# Mutating a minibinder against a Pyroglyphidae BTB domain-containing protein

The target was a BTB domain-containing protein from Pyroglyphidae.

Target sequence, possibly a single domain: MQANNDQQQQQQLQKNRMMISNSNNNKRKKIDFCQMEIFKKFQNPYYCVISNDEYDFICHRIFIMAMSDYFRSLFDQTEDYYDYCRKKIPRIYLKQFDNHTLESFIKFAYTLRLEHDDDDSLETLEIMKKLLEFSNYINCVEMMEYLQMKMMNFHLKNEK

Starting binder sequence: MSKEILSKFMQKLKDLVDKYLKAVAEVYEKGEATPEVLEELENELVDAIKKLIREFVEVALSQ

Predicted structure:
């Protein structure tokens, strides 16, 4: 019964191997928009990854490029690549923006809808402010104007 | 912004992507799929989507 130290060592070694394996294979969580049921209909083979420190967002690059020339320029010049489906696809690192901001942007690029378009909550206003900052950073005039309209309407409703 | 207006824009987006995919398939079938031709087809699609996004936002702003 004195395999206790050996058993504890084996568990610690197993944990260390798992952490090393995770570091080698995938350091960040992954959201693959190209595999989502509602987006699978865009069977376009040209992909990209938008990342922050926590997530890699895999998406069809045509929608991202259409939103802003900022991304169009970066994809022409990128030296950062991601292995996806046995291809090397470009990755854009935007570590200053949180998960919800990046996810909301990508959903808007695909659907022309904000995640909370029909929701008047205070949480929705905070999300729109962060997304407006992002839109300004990437110089996406269309999304900036859309957000400013939605935020104005939110303000008018709450002034009564 | 009605569901009908949004659905119309989403259908137009799908139509643009389908047209692009058909054009890509045709250039491969003809043996004309050079990097330059494929890049031009992608740029044409991206430009068309940019115009569609602008149209949607202008409709939404006019509401």
């Amino acid at each position: 019964m004195q395999a206790n130290n050996d058993q504890q060592q084996q568990q610690q070694l197993q944990k260390n191997r798992m952490m090393i394996s995770n570091s080698n294979n995938n350091k960040r969580k992954k959201i693959d928009f190209c595999q989502m049921e509602i987006f699978k209909k865009f069977q376009n083979p040209y992909y990209c990854v938008i990342s922050n420190d926590e997530y890699d967002f895999i998406c069809h690059r045509i929608f991202i490029m259409a939103m802003s020339d900022y991304f169009r320029s970066l994809f022409d010049q990128t030296e950062d690549y991601y292995d996806y489906c046995r291809k090397k696809i470009p990755r854009i690192y935007l570590k200053q923006f949180d998960n919800h901001t990046l996810e909301s942007f990508i959903k808007f690029a695909y659907t022309l809808r904000l995640e909370h378009d029909d929701d008047d909550s205070l949480e929705t206003l905070e999300i729109m402010k962060k997304l407006l900052e992002f839109s300004n950073y990437i110089n996406c005039v269309e999304m900036m104007e859309y957000l400013q309209m939605k935020m104005m309407n939110f303000h008018l409703k709450n002034e009564k | 912004m009605s569901k009908e207006i949004l659905s119309k824009f989403m259908q137009k987006l799908k139509d643009l992507v389908d047209k692009y995919l058909k054009a890509v398939a045709e250039v491969y079938e003809k043996g004309e799929a050079t990097p330059e031709v494929l890049e031009e087809l992608e740029n044409e699609l991206v430009d068309a989507i940019k115009k569609l996004i602008r149209e949607f936002v202008e409709v939404a702003l006019s509401q």

Every structure described here was predicted, and every binding outcome was inferred from those models without experimental measurement.

## Mutant 1: L61->P

L61, near the end of the binder's second helix, lay against target residues E145 and M149. Replacing it with proline was predicted to weaken binding severely. The mutant could not be placed reliably on the target. Proline lacks a backbone amide hydrogen and may have disrupted the last helical turn.

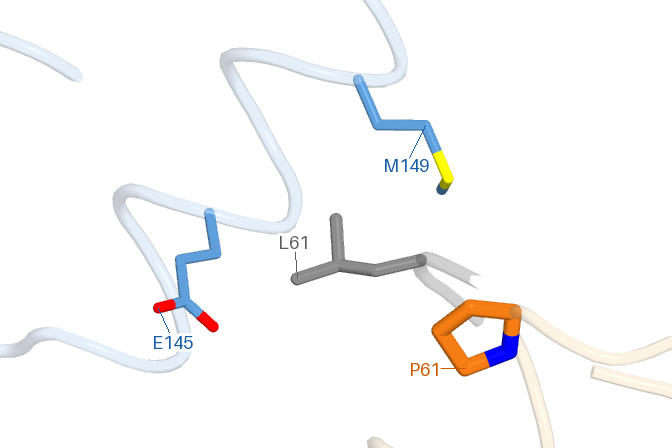
L61->P beside target E145 and M149, with the old side chain in gray, the new one in orange and target residues in blue. Dashes in these pictures mark polar contacts in a single prediction; the description keeps to bonds found in a majority of the models.

## Mutant 2: K50->R

K50, in the binder's second helix, touched target A66 and formed a salt bridge with target D69. Arginine was predicted to be neutral and was not adopted. It kept the bridge and hydrogen-bonded to the target backbone at M65 and A66, but its positive charge lay near target R72, perhaps cancelling the benefit.

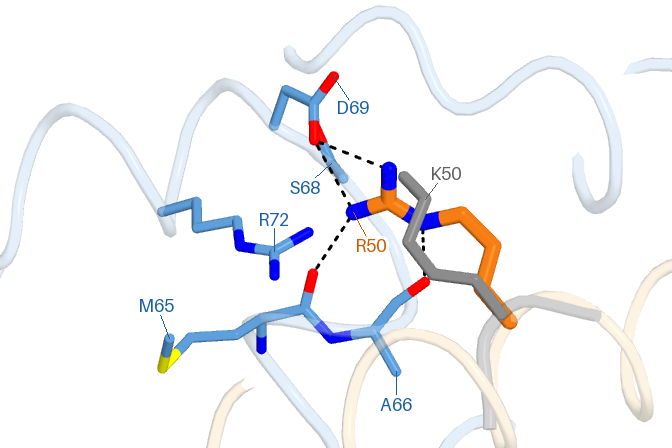
K50->R with target M65, A66, D69 and R72.

## Mutant 3: R54->F

Binder R54, one turn farther along, rested on target E142 and made salt bridges with both E142 and E145. With phenylalanine, the modelled interface deteriorated sharply, and no dependable binding arrangement emerged. An uncharged ring was probably a poor partner for this acidic patch.

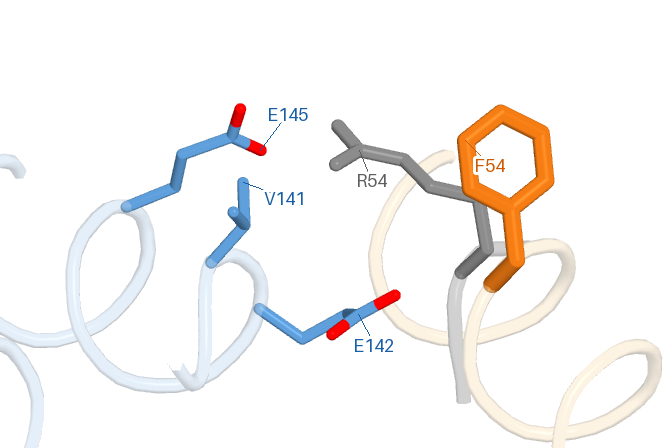
R54->F with target V141, E142 and E145.

## Mutant 4: K50->L

Binder K50, the partner of target A66 and D69, was next changed to leucine. The mutation was predicted to be strongly deleterious, leaving the binder's placement uncertain. A short, branched hydrocarbon may have been unable to satisfy the surrounding polar groups.

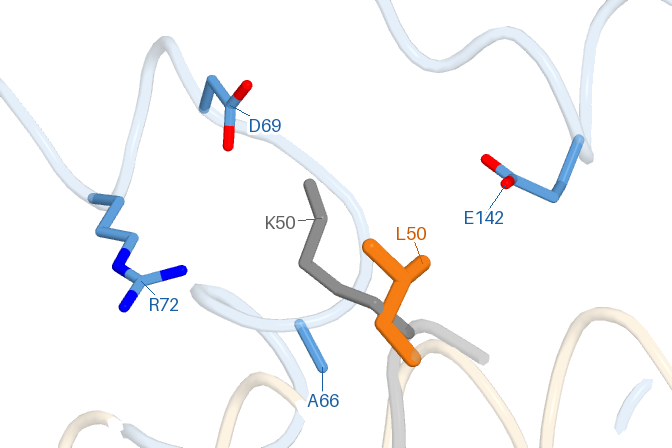
K50->L with target A66, D69, R72 and E142.

## Mutant 5: Y28->R, K50->R and L61->I

Y28, in the binder's first helix, had no consistent target contact, whereas K50 met target A66 and D69, and L61 met target E145 and M149. Together, the three mutations were predicted to strengthen binding, and this mutant became the parent sequence.

R28 only grazed target Y46, R50 retained the bridge to target D69, and I61 lay against target E145. Binder F9 also reached target T111. No single mutation could be credited, although K50->R alone had been neutral, suggesting a role for the other changes or for the combination.

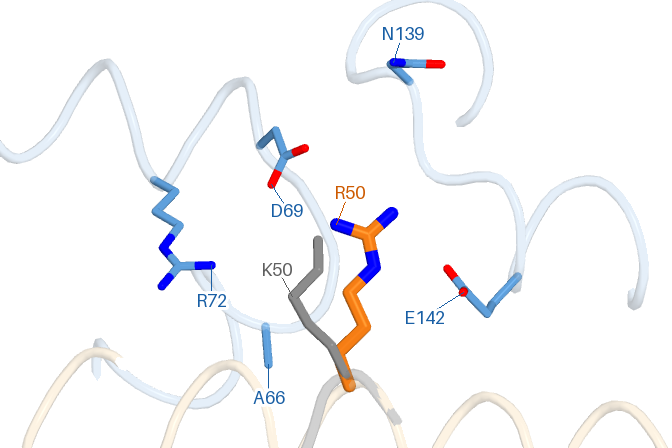
K50->R with target A66, D69, R72, N139 and E142.

## Mutant 6: M10->Q

In the new parent sequence, M10 of the first helix sat against target I38, F39 and F42. The modelled interface improved with glutamine, which was carried forward.

Q10 traded those nonpolar contacts for a hydrogen bond to the backbone of target T111. Neighbouring contacts shifted too: binder L6, Y20 and L21 gained target L112, I62 and F42, respectively, while binder L6 and F9 left target T111. The gain may have reflected this repacking as well as the amide's hydrogen bond.

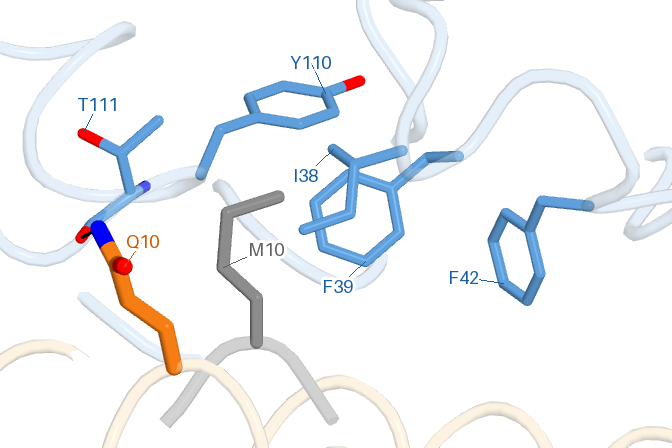
M10->Q with target I38, F39, F42 and T111.

## Mutant 7: F56->M

Binder F56, in the second helix, nestled against target F108, L112 and Y146. Methionine left predicted binding essentially unchanged, so phenylalanine stayed. M56 kept the first two contacts but lost Y146, while binder L13 and I53 gained target L112. A flexible hydrophobic chain apparently sufficed when its neighbours shared the packing.

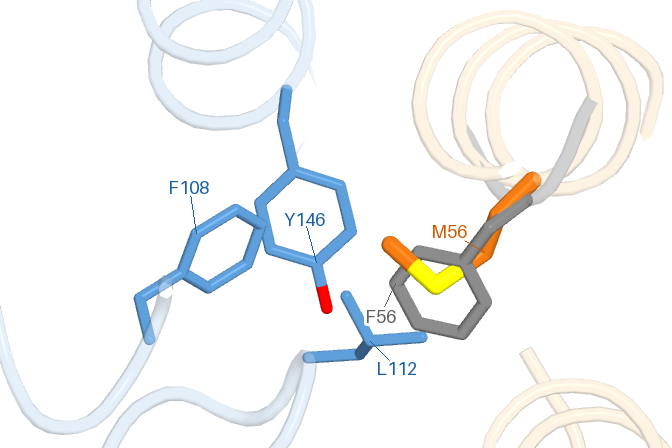
F56->M with target F108, L112 and Y146.

## Mutant 8: V57->A

The adjacent binder residue, V57, contacted target E142 and Y146. Trimming it to alanine was predicted to weaken binding greatly. A57 made only glancing contact with target L112 and E142, and binder Q10 lost its hydrogen bond to target T111. Valine's two methyl groups probably filled space that helped seat both helices.

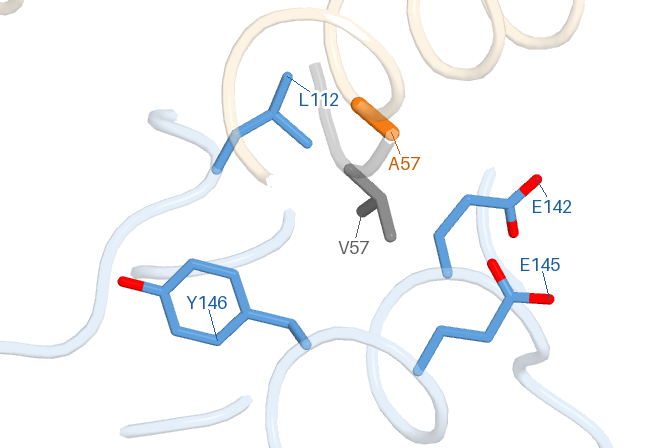
V57->A with target L112, E142, E145 and Y146.

## Mutant 9: V46->D, I53->K and F56->L

Along the binder's second helix, V46 touched target I62, M65, A66 and R72; I53 touched target E142; and F56 touched target F108, L112 and Y146. The triple mutation was predicted to be highly deleterious, and it yielded no trustworthy model of the complex. Placing two charges on a largely hydrophobic face was a likely cause, since burying a charge strips it of water, but the individual effects could not be separated.

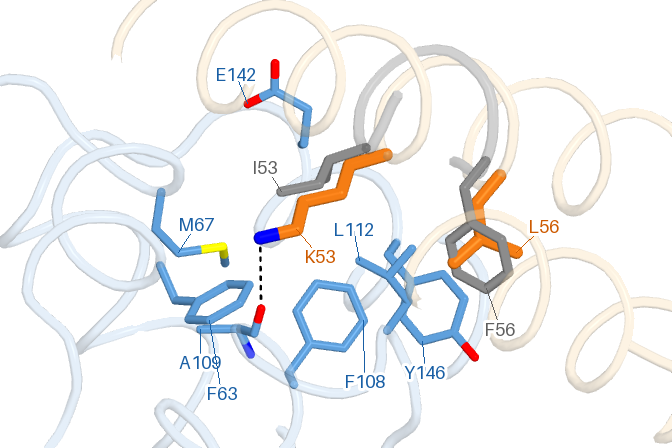
I53->K and F56->L with target F63, M67, F108, L112, E142 and Y146.

## Mutant 10: L13->F, V17->A and R54->W

In the binder's first helix, L13 contacted target F63, and V17 contacted target F42 and F63. In the second, R54 paired with target E142 and E145. The modelled interface deteriorated markedly when all three were replaced.

F13 added target Y110 and L112, but A17 lost target F63. W54 lay across target V141, E142 and E145 without salt bridges. Lost charge pairing would agree with the result for R54->F, although the first-helix mutations may also have contributed.

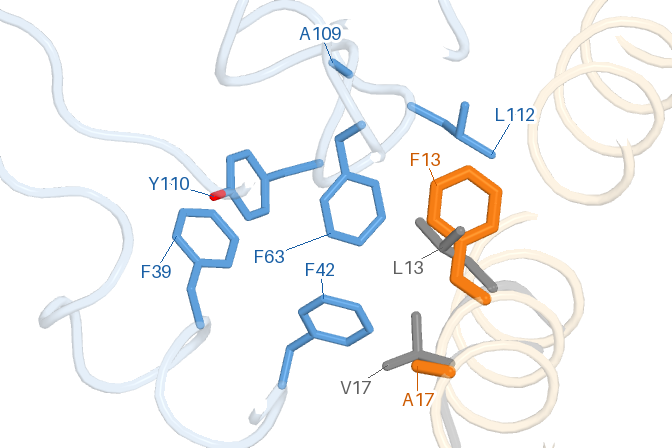
L13->F and V17->A with target F42, F63, Y110 and L112.

## Mutant 11: I53->L

Binder I53 leaned on target E142. Its isomer leucine was predicted to be neutral, and the parent sequence was retained. L53 additionally reached target M67 and F108, while binder R50 came near the like-charged target R72. Either aliphatic shape seemed to fit, and the added contacts brought no evident advantage.

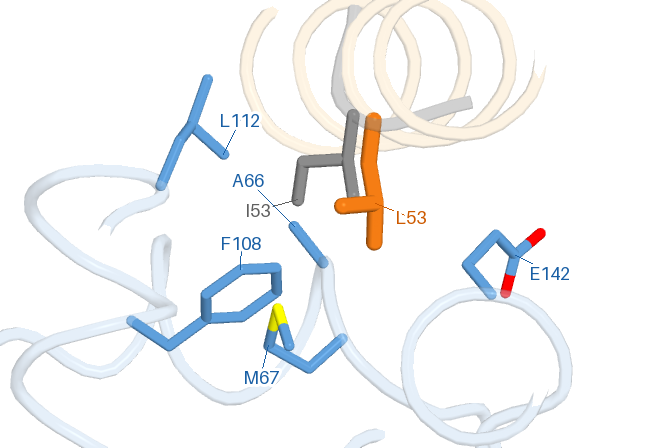
I53->L with target M67, F108 and E142.

## Mutant 12: L45->V

L45, in the binder's second helix, rested against target I62. Valine was predicted to be beneficial and entered the parent sequence.

V45 still touched I62, and the new contacts arose around it. Binder E42 reached target M65, binder I49 reached target I62, and binder R50 hydrogen-bonded to the backbone of target A66. The shorter side chain may have let the helix settle more snugly against the target.

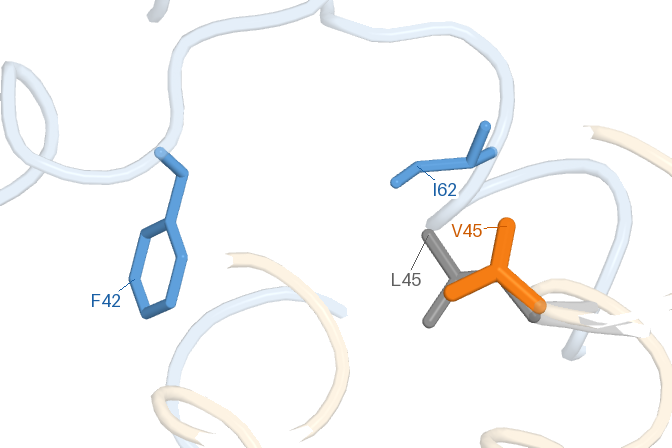
L45->V with target F42 and I62.

## Mutant 13: R50->Y

Binder R50 now bonded to the target backbone at M65 and A66 and bridged to D69, while lying near target R72. Tyrosine made little difference to predicted binding and was not kept. Y50 instead lay against target E142 and hydrogen-bonded to it. The D69 bridge therefore appeared dispensable, perhaps because tyrosine, unlike leucine, could find another polar partner.

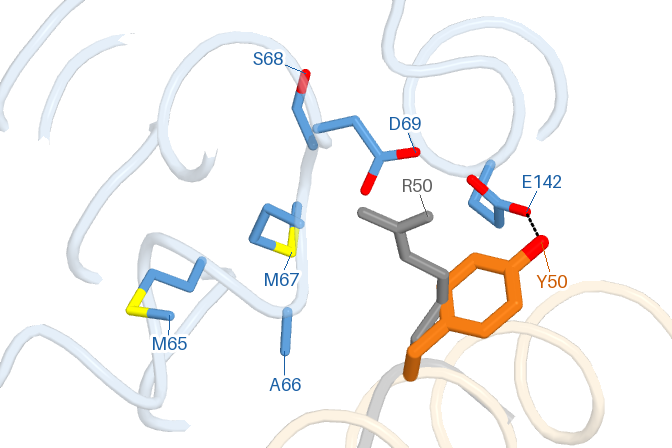
R50->Y with target M65, A66, D69 and E142.

## Mutant 14: A60->M

A60, near the binder's C terminus, touched target Y146. With methionine, the modelled interface neither improved nor deteriorated, and alanine remained. M60 kept Y146 and extended to target M149, but the cost of ordering a flexible chain may have offset that contact.

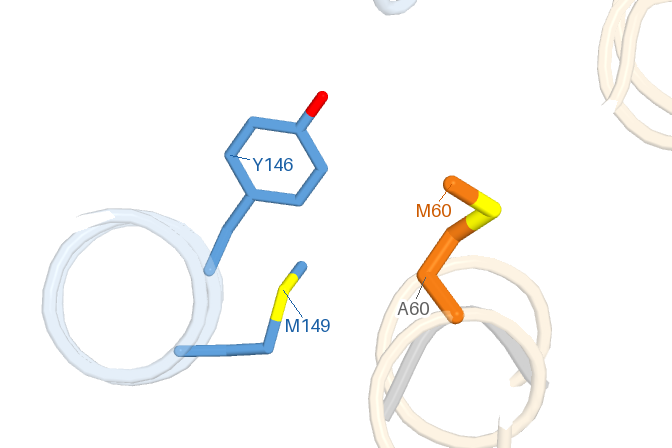
A60->M with target Y146 and M149.

## Mutant 15: A60->W

The same binder alanine, beside target Y146, was then changed to tryptophan. This mutation was predicted to be neutral and was set aside. Despite its bulk, W60 contacted only Y146, suggesting an open edge of the interface with room to spare.

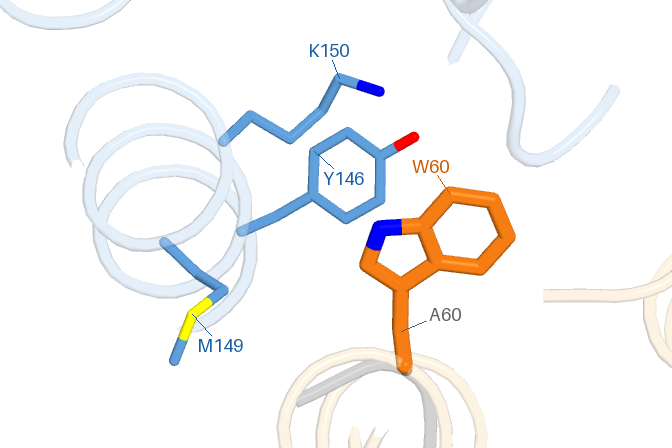
A60->W with target Y146, M149 and K150.

## Mutant 16: Q10->M, E29->S and R50->K

Binder Q10 bonded to the backbone of target T111, E29 in the first helix had no persistent target partner, and R50 engaged target M65, A66 and D69. The combination left predicted binding about the same, and the parent sequence stood.

M10 lay against target T111 and L112, S29 made no lasting contact, and K50 touched target A66 without a salt bridge. Reversing M10->Q thus carried no apparent cost in this setting. Methionine had different partners here than just before mutant 6, so glutamine's advantage may have depended on the surrounding sequence.

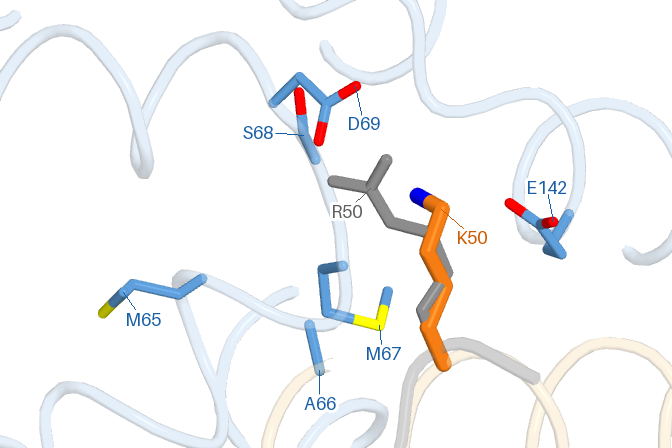
R50->K with target M65, A66 and D69.

## Mutant 17: V59->A

V59, in the binder's second helix, made no regular contact with the target. Alanine was predicted to have no appreciable effect and was not adopted. It too stayed clear of the target, which probably explained why a substitution so costly at position 57 was tolerated here.

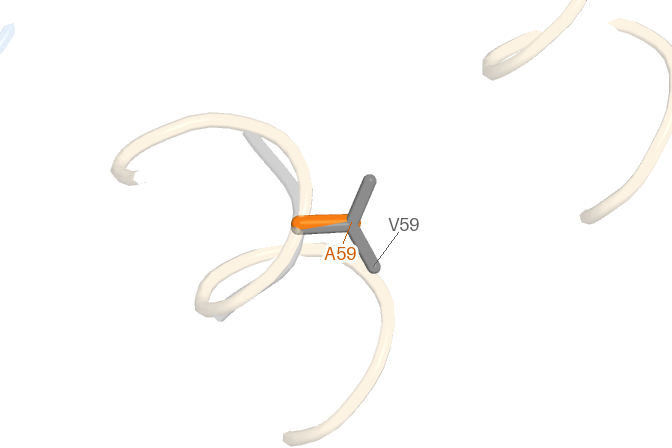
V59->A, with no target residue near enough to be drawn.

## Mutant 18: L13->R, V45->Y and F56->Y

Binder L13 contacted target F63, V45 contacted target I62, and F56 contacted target F108, L112 and Y146. Changing all three was predicted to weaken binding, and the mutant was discarded.

R13 touched target F63, Y110 and L112 and hydrogen-bonded to the backbone of A109 and Y110. Y45 scarcely met target I62. Y56 bonded to the backbone of target L112 but lost F108 and Y146. Elsewhere, binder R28 gained a hydrogen bond to target Y46, and binder E39 approached the similarly charged target D76. The new hydrogen bonds apparently did not repay the lost packing and less favorable placement of charges, though no one mutation could be blamed.

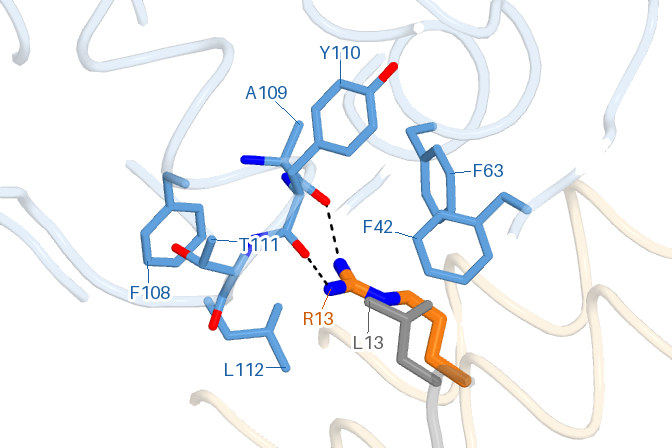
L13->R with target F63, A109, Y110 and L112.

## The resulting design and the target's preferences

The best design was mutant 12, which carried M10->Q, Y28->R, L45->V, K50->R and L61->I. Its interface was modelled with confidence, and its predicted binding was far better than that of the starting design.

Final binder sequence: MSKEILSKFQQKLKDLVDKYLKAVAEVREKGEATPEVLEELENEVVDAIRKLIREFVEVAISQ

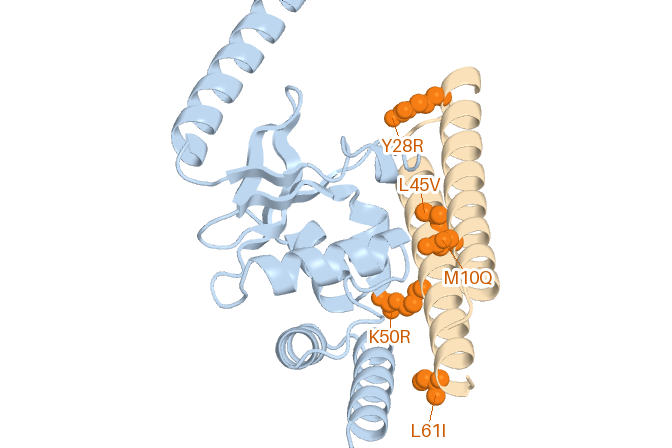
The whole final complex, with the target in pale blue, the binder in pale orange and side chains that differ from the start as orange spheres.

The predictions favored a hydrophobic face spanning both binder helices. Binder L13 and V17 covered target F63, with V17 also reaching F42, while binder V45, V46 and I49 gathered around target I62. Valine was preferred to leucine at position 45. Farther along, binder position 53 accepted isoleucine or leucine, and position 56 accepted phenylalanine or methionine against target F108 and L112. Position 57 needed more bulk than alanine against target E142 and Y146.

Around this face, the favored models paired opposite charges: binder R54 with target E145, binder E42 with target R61, and binder D47 with target R72. Of these, only R54 was mutated, and both mutants with an aromatic replacement fared very poorly. Binder position 50 suited a long side chain with a polar tip, whether lysine, arginine or tyrosine. Glutamine at position 10 offered a hydrogen bond to the target backbone, with a benefit that seemed to depend on context, while positions 59 and 60 tolerated the changes tried.

The predictions argued against proline at binder position 61, leucine at 50, phenylalanine at 54 and alanine at 57. Less directly, because the evidence came from combined mutations, they also disfavored charges at the hydrophobic positions 13, 46 and 53.